The target is Erythrocyte membrane protein 1 from Chondromyces apiculatus, or possibly one domain of it.

Target sequence: MTTLVGASASRPAPMPPTHPTSTATLRSCIPFLLLLSAACGNVEADAMGAGDFEPADPGAFEVGSGEDDFEPVQPGAPLAIIGGRQGGYHIWISVRCGSCGPEMVLTYGVEDLDTGEALTPQGGIQSFEVLDEVNGWRLAAGLTAFLNTTDAHAHVGHRVRLWATGFMDDGSPLEAEVEAVISGVDYVDP

Starting nanobody binder, numbered sequentially along the chain: QVQLVESGGGLVQAGGSLRLSCVVSGSNFSDEAIGWYRQAPGKQRELVAAIDNTGSTFYVDSVKGRFTISKDNAKKTVYLQMNSLKPEDTADYFCNLPGGPRYADRVWGQGTQVTVSS

In silico complex, binder last:
Amino acid sequence: MTTLVGASASRPAPMPPTHPTSTATLRSCIPFLLLLSAACGNVEADAMGAGDFEPADPGAFEVGSGEDDFEPVQPGAPLAIIGGRQGGYHIWISVRCGSCGPEMVLTYGVEDLDTGEALTPQGGIQSFEVLDEVNGWRLAAGLTAFLNTTDAHAHVGHRVRLWATGFMDDGSPLEAEVEAVISGVDYVDP
Amino acid sequence: QVQLVESGGGLVQAGGSLRLSCVVSGSNFSDEAIGWYRQAPGKQRELVAAIDNTGSTFYVDSVKGRFTISKDNAKKTVYLQMNSLKPEDTADYFCNLPGGPRYADRVWGQGTQVTVSS
Repeated sequence: MTTLVGASASRPAPMPPTHPTSTATLRSCIPFLLLLSAACGNVEADAMGAGDFEPADPGAFEVGSGEDDFEPVQPGAPLAIIGGRQGGYHIWISVRCGSCGPEMVLTYGVEDLDTGEALTPQGGIQSFEVLDEVNGWRLAAGLTAFLNTTDAHAHVGHRVRLWATGFMDDGSPLEAEVEAVISGVDYVDP
Repeated sequence: QVQLVESGGGLVQAGGSLRLSCVVSGSNFSDEAIGWYRQAPGKQRELVAAIDNTGSTFYVDSVKGRFTISKDNAKKTVYLQMNSLKPEDTADYFCNLPGGPRYADRVWGQGTQVTVSS
């Protein structure tokens, strides 16, 4: 016998600070007394120790598109469905975060907001990822959100939600979503 | 309808062990990824461990090396073996399936309480 926990309010992803990562001490030029120091130009390599990950945005968890890199999706931006020559349709999903990883359980999907239909399985597609470090982000690029529709053209012009959920290393939940508009179906050769 | 029933919690001394069980019904169990979660009083429910349909596993840092998640497809059961328990592991423990775009929209069972005394 299971118990349905009553509808609990959505738990938002943690919102850690978005302050820039710490930087090594920067030396500025200070022309004081004309002659005391024109010390300029040596940014001391108080830089991070070798191999340390320095997040560009420690609090961020973001979903977007892109096959090879994270491509931000602005609200209402056009987004193509990718059609394979052998059939099948997908949308590229990319996920990045500042403070998560290096391993992450990701779940992601696509929902048609105009019809209410999930274009991916209802529970989403789950992926256990080892995240890449790219320019201060932990990144999973080019996740293939396979659509379970056989009529991808019926969704052209519709608003869709791209969504992802994941967890911080301490198990705190993360969720992100963006809205786009399906611009068309781009068929690609093998 | 998916139903999840957790069991195996109890009171244990620090350094002890417990094995939690999660019996799942109303789904295609062998195709489902399943996670264990915990919630201490006044805190957000958080992931502890997960296992997917291929047997790949994930653990949060605080439990790596101490906890083991496993599936038994024939019994439609997911286990969490918890060793070297610490007072900080005290919480209600829940299992769950992946679910939609919002964590809070998932269907949760009653959970099972684990109390670790020092």

Structures and outcomes here are computed, not measured, and reflect how a structure prediction model rates each variant's interface.

## Mutant 1

The starting nanobody is the first baseline. Its F58, in CDR2, lies against target E103, M104, V105 and F128. In CDR3, Y103 rests on target F167 and P173 and forms a backbone hydrogen bond with E175, while D105 has no stable partner. What do F58Y, Y103F and D105H do together?

Result: Predicted binding is much weaker. The model cannot place the mutant reliably, so the effects of adding one hydroxyl, removing another and losing a negative charge cannot be separated.

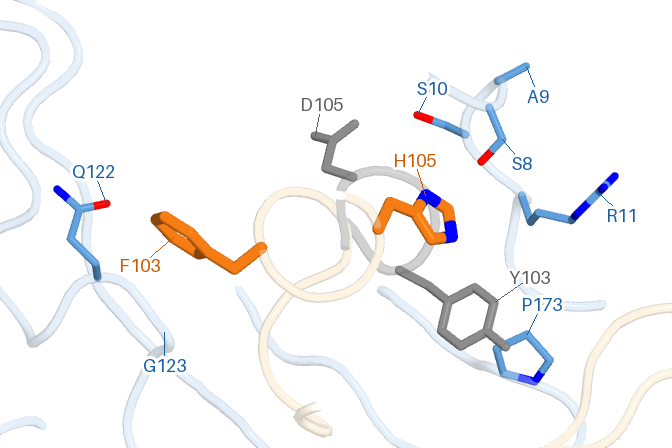
Y103F and D105H near target Q122, G123 and P173, with old side chains gray, new ones orange and target residues blue. These views use one predicted model apiece and draw its polar contacts as dashes; the text follows the consensus of the predictions, so the two can differ.

## Mutant 2

In CDR3, P101 touches target W163, Y103 covers target F167 and P173, and A104 makes no lasting contact. How does the binder fare with P101I, Y103L and A104S?

Result: The modelled interface deteriorates sharply, leaving no dependable pose. Losing the proline may loosen the loop, but any of the edits could contribute.

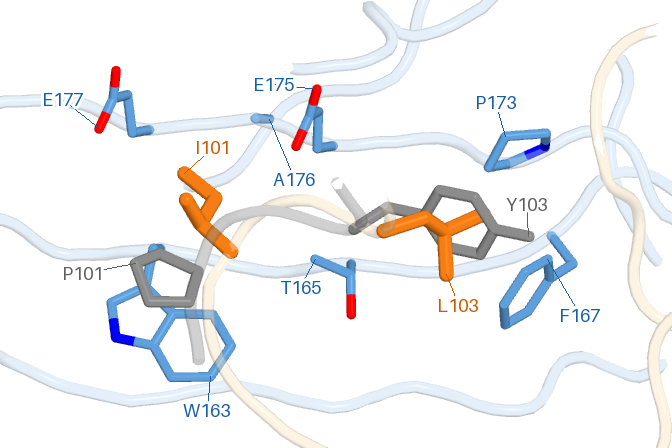
Y103L and P101I beside target W163, F167, P173 and E175.

## Mutant 3

Binder D52, in CDR2, sits against the ring of target F128. What happens with D52L alone?

Result: The edit is predicted to be very harmful, and the binder's position becomes uncertain. Leucine would seem a natural partner for an aromatic ring, so the contacts do not explain this. Aspartate may help to shape the CDR2 turn.

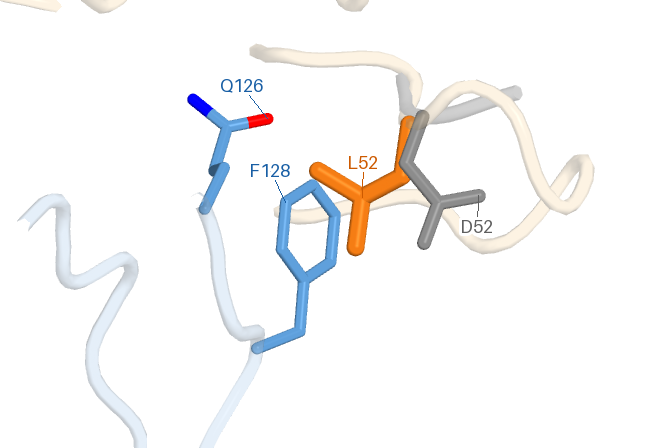
D52L with target Q126 and F128.

## Mutant 4

Binder Y103 lies on target F167 and P173, and its neighbour A104 has no regular partner. What follows from pairing Y103L with A104D?

Result: The mutant underperforms in silico and has no trustworthy pose. The added negative charge may sit poorly near target E175, though its effect is not separated from the leucine's.

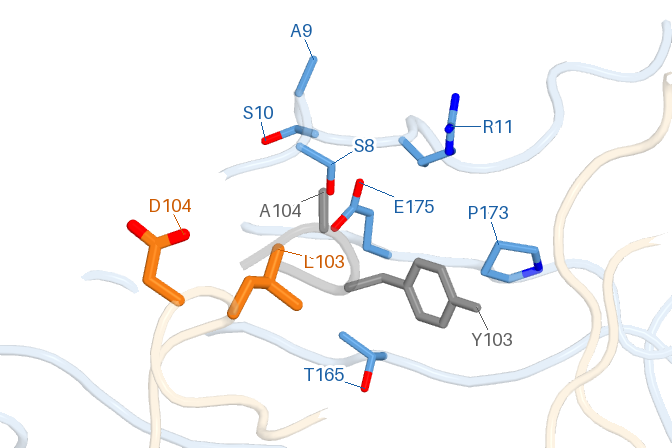
Y103L and A104D near target T165, P173 and E175.

## Mutant 5

In CDR2, A50 grazes target V105 and F128, and S56 leans on F128. How do A50D and S56G affect the complex?

Result: The mutant is far inferior by the score, with no settled placement. A charge beside these nonpolar residues could be costly, as could the extra flexibility of glycine.

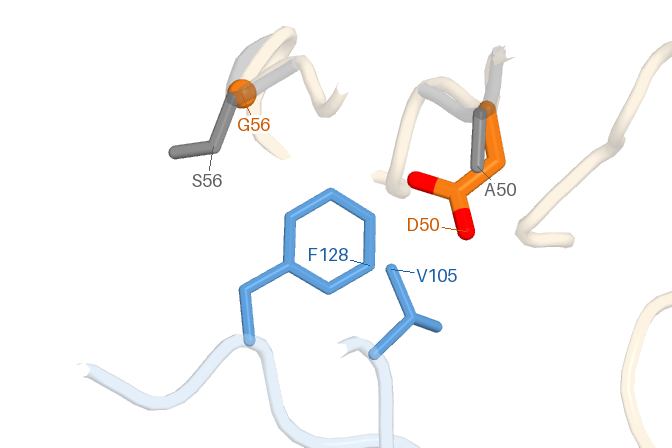
A50D and S56G next to target V105 and F128.

## Mutant 6

I51 in CDR2 only brushes target F128. In CDR3, P98 contacts target Q126, and Y103 contacts F167, P173 and E175. What comes of I51V, P98A and Y103L?

Result: Predicted binding is stronger, and all three edits enter the baseline. The binder shifts, with L103 still on target F167 and P173 but without the hydrogen bond to E175. V51 and A98 touch the target only lightly. Binder G100 gains a backbone hydrogen bond to target T107 and A50 settles on F128, while the binder's P101 loses its packing on W163 and R102 its salt bridge to E177.

Removing the proline at 98 may let CDR3 lie differently. Y103L also appears in two unsuccessful mutants, so its accompanying edits evidently matter.

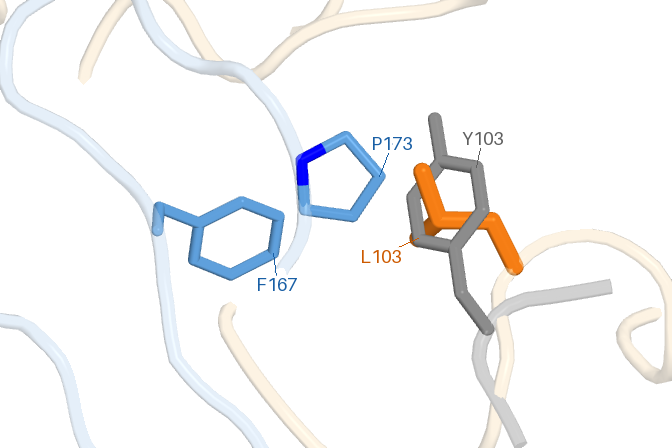
Y103L against target F167 and P173.

## Mutant 7

In the baseline's CDR3, G99 hydrogen-bonds through its backbone to target Q126, and L103 rests on target F167 and P173. What is the effect of G99A with L103T?

Result: The modelled interface deteriorates greatly. A99 presses on target T107 and Q126, and the hydrogen bonds of binder positions 99 and 100 disappear. T103 trades its nonpolar contacts for hydrogen bonds to target E175. The added methyl at 99 may displace a close-fitting backbone, and threonine may cover the hydrophobic patch poorly.

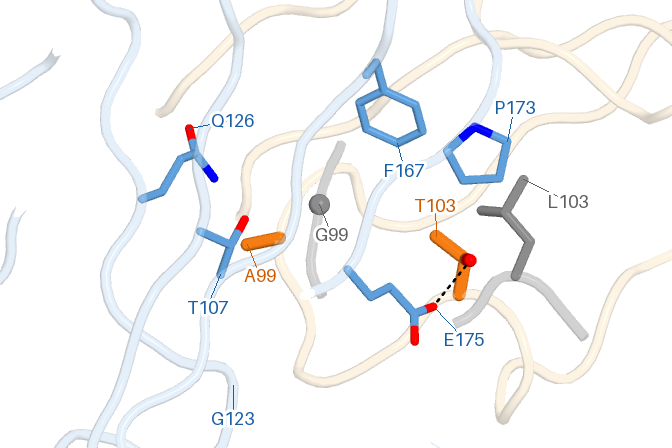
G99A and L103T among target T107, Q126, F167, P173 and E175.

## Mutant 8

Binder F58 spans target E103, M104, V105 and F128, P101 skims target G123, and L103 lies on F167 and P173. How does the combination of F58L, P101K and L103V perform?

Result: It underperforms by a wide margin in silico. L58 keeps only target F128, K101 reaches E111 and W163, and V103 touches T165, F167, P173 and E175. Framework Q44 loses its hold on target P173 as the binder moves. The new salt bridge between K101 and E111 apparently cannot offset the rearrangement, whose cause is not isolated.

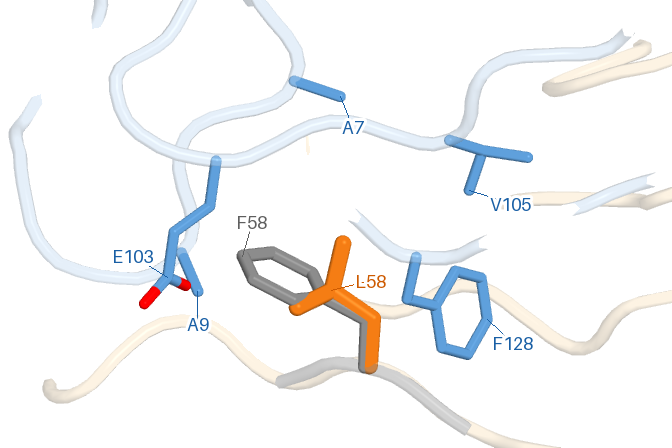
F58L with target E103, V105 and F128.

## Mutant 9

Binder F58 covers the patch around target V105 and F128, while the G99 backbone bonds to target Q126. What if F58V and G99D are made together?

Result: Predicted binding is far weaker, and no reliable pose emerges. As with alanine, a side chain at 99 may obstruct the backbone's approach, although the smaller residue at 58 could also matter.

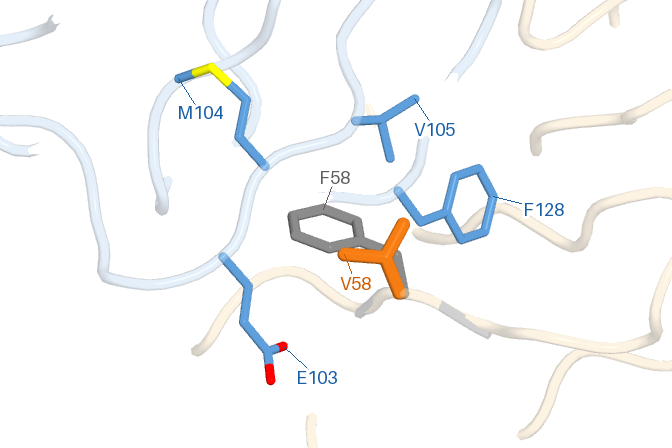
F58V beside target E103, M104, V105 and F128.

## Mutant 10

A33, in CDR1, makes only glancing contact with target Q126. Does A33G change anything?

Result: The edit is predicted to be helpful and joins the baseline. G33 still just grazes Q126, but the pose adjusts and binder A98 now rests on target F128. Removing the methyl group may give the neighbouring loops room to settle, which would make the benefit indirect.

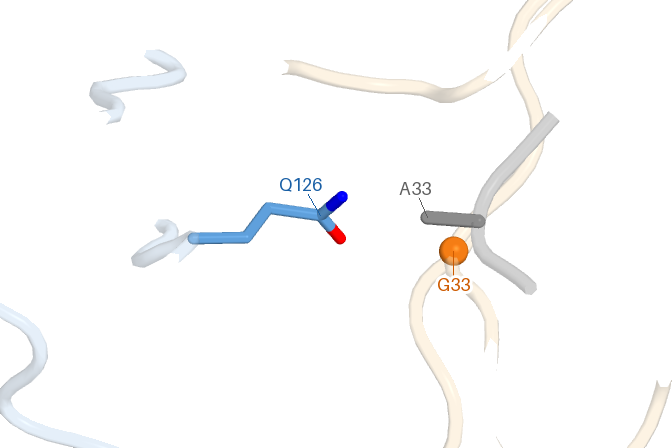
A33G near target Q126.

## Mutant 11

Binder F58 still lies on target E103, M104, V105 and F128. R102, in CDR3, rests against target E175 and forms a salt bridge with it. What do F58L and R102F bring?

Result: The mutant outperforms the baseline in silico, and both edits are carried forward. F102 spreads across target T165, E175, A176 and E177, and the L103 backbone now bonds to E175. L58 has no persistent contact, and binder A50 and D52 come away from target F128.

The interface thus leans more on CDR3. A flat ring may cover these target strands better than a flexible arginine, since even glutamates offer nonpolar stems. This remains an inference, because neither edit is tested alone.

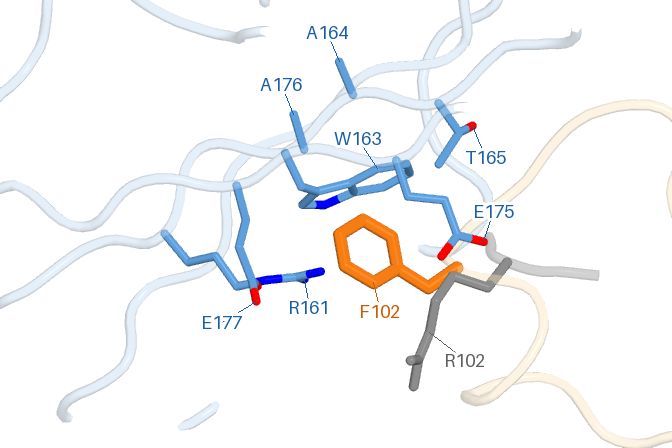
R102F over target W163, T165, E175, A176 and E177.

## Mutant 12

Binder L103 now touches target P173 and bonds through its backbone to E175. How does L103F compare?

Result: It is inferior by the score. F103 keeps both interactions and adds target F167. In the shifted pose, binder G33 bonds to target Q126, and A50 and D52 return to F128. These added contacts do not explain the decline, though the larger ring may nudge CDR3 out of its preferred position.

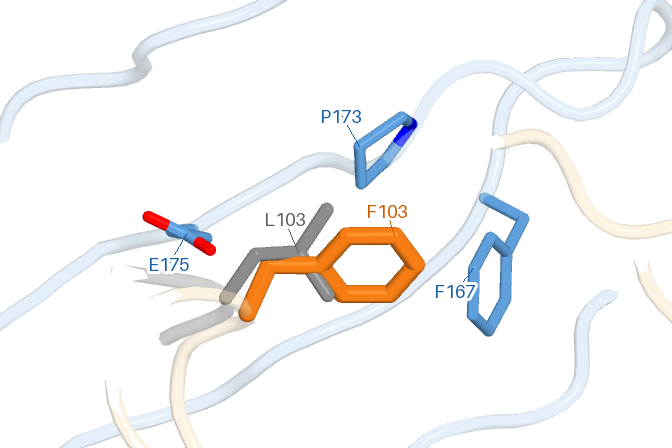
L103F with target F167, P173 and E175.

## Mutant 13

Within CDR3, A98 lightly touches target F167, P101 sits against G123 and W163, and F102 covers T165 and E175 through E177. What is the outcome of A98W, P101V and F102L?

Result: The modelled interface deteriorates severely, and the binder cannot be placed with confidence. Crowding at 98, lost rigidity at 101 and reduced coverage at 102 are all plausible causes.

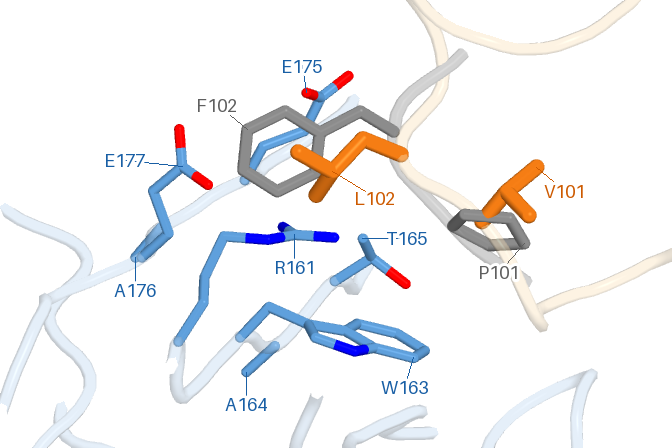
F102L and P101V near target W163, T165, E175 and E177.

## Mutant 14

The backbone of binder G100 hydrogen-bonds to target T165, and P101 nestles against target G123 and W163. How does the loop respond to G100L and P101I?

Result: The pair is predicted to be highly harmful and yields no credible pose. Glycine and proline favor distinctive backbone shapes, so two bulky replacements may undo the turn that fits here.

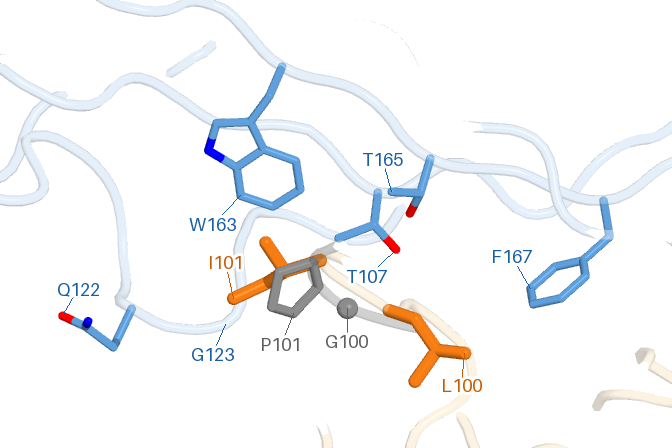
G100L and P101I among target T107, G123, W163 and T165.

## Mutant 15

Binder F102 lies across target T165, E175, A176 and E177, while L103 engages P173 and E175. What happens when both shrink, through F102L and L103G?

Result: Predicted binding is much weaker. The binder adopts a different pose, with L102 on target P173 and G103 lacking any stable contact. Removing so much nonpolar surface probably leaves too little to hold the loop in place.

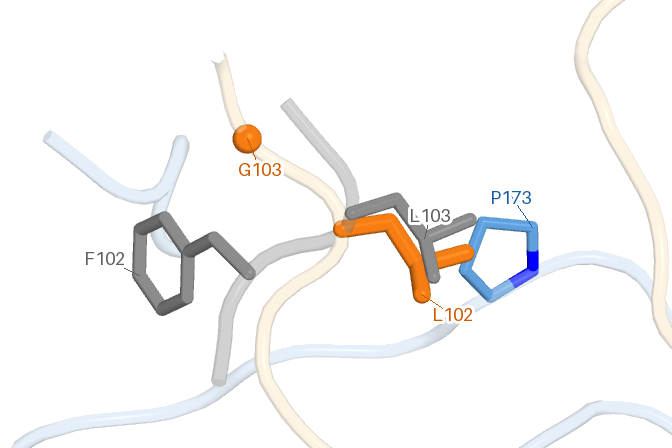
F102L and L103G with target P173.

## Mutant 16

Binder P101 rests on target G123 and W163. What does P101R do on its own?

Result: The mutant is markedly inferior by the score. R101 keeps W163 and forms a salt bridge with target E111, as lysine does in mutant 8, but loses G123. The shift also brings binder D61 near target D169, adding a backbone hydrogen bond but placing like charges together. This single edit suggests that proline's compact, rigid shape is worth more here than a charge pair.

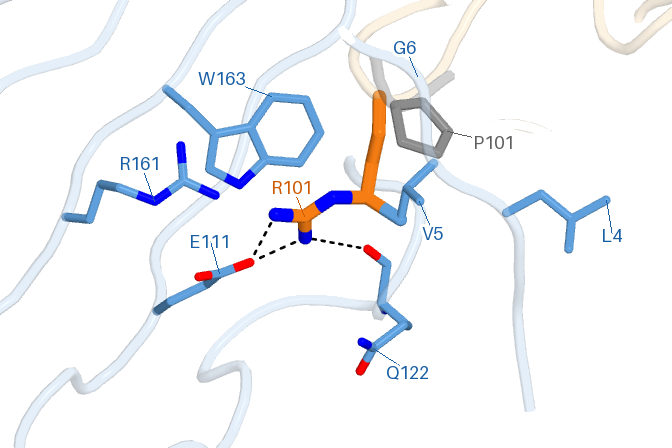
R101 from the P101R edit near target E111, Q122, R161 and W163.

## Mutant 17

Binder F102 covers target T165 and E175 through E177, and L103 meets P173 and E175. What happens when both grow, through F102W and L103Y?

Result: The mutant underperforms badly in silico. W102 retains only target E175, while Y103 lies on F167 and P173 without the backbone bond to E175. Binder D52 and L58 pick up contacts with target F128 and M104, respectively. The larger rings may keep CDR3 from lying flat along the target strand.

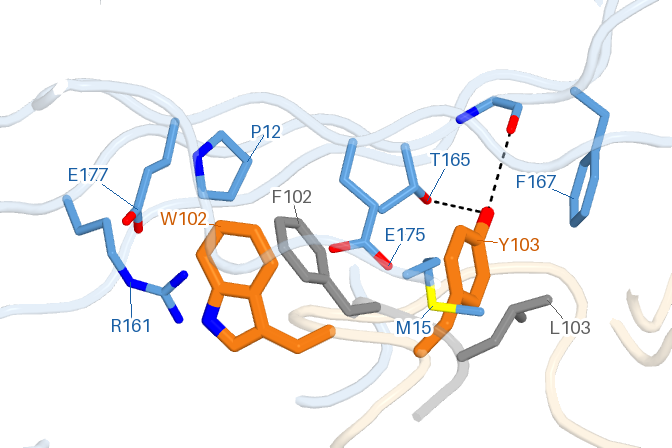
F102W and L103Y near target T165, F167, E175 and E177.

## What the target wants

The best design overall is mutant 11, which carries A33G, I51V, F58L, P98A, R102F and Y103L. Its modelled interface is confident, and its predicted binding is much stronger than that of the starting nanobody.

Final sequence: QVQLVESGGGLVQAGGSLRLSCVVSGSNFSDEGIGWYRQAPGKQRELVAAVDNTGSTLYVDSVKGRFTISKDNAKKTVYLQMNSLKPEDTADYFCNLAGGPFLADRVWGQGTQVTVSS

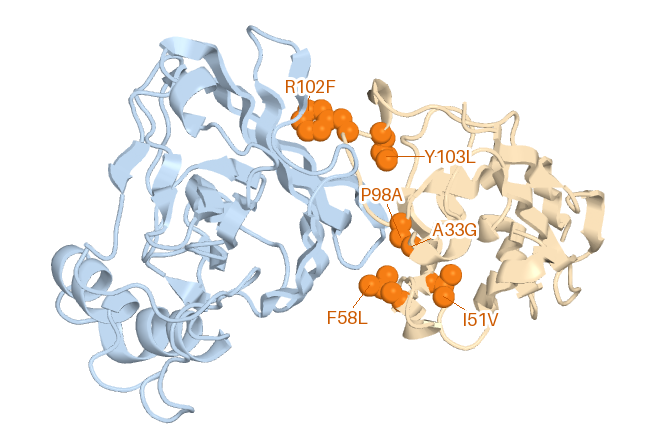
The final complex, with the target pale blue, the binder pale orange and side chains that differ from the start as orange spheres.

The predictions favor an interface carried by CDR3 and the framework. Binder G99 and G100 form backbone hydrogen bonds to target Q126 and T165 and seem best left as glycines, though their replacements are tested only in combinations. Position 101 favors proline against target G123 and W163. Position 102 appears to suit phenylalanine, across target T165 and E175 through E177. At 103, leucine rests on target P173, bonds through its backbone to E175 and outscores phenylalanine. Small residues at 33 and 98 accompany this fit.

In the framework, Y37 and L47 supply hydrophobic cover for target F167, and L47 pairs its backbone with G171. Binder Q44, E46 and V60 touch target P173, G171 and D170, respectively. None of these positions is varied, so their importance is inferred from contacts alone.

The predictions argue against replacing P101, even to gain a salt bridge, against shrinking or enlarging 102 and 103 together, and against leucine at 52 in the starting design. Extra CDR2 contacts around target F128 do not reliably help, and a close CDR3 fit appears to count for more.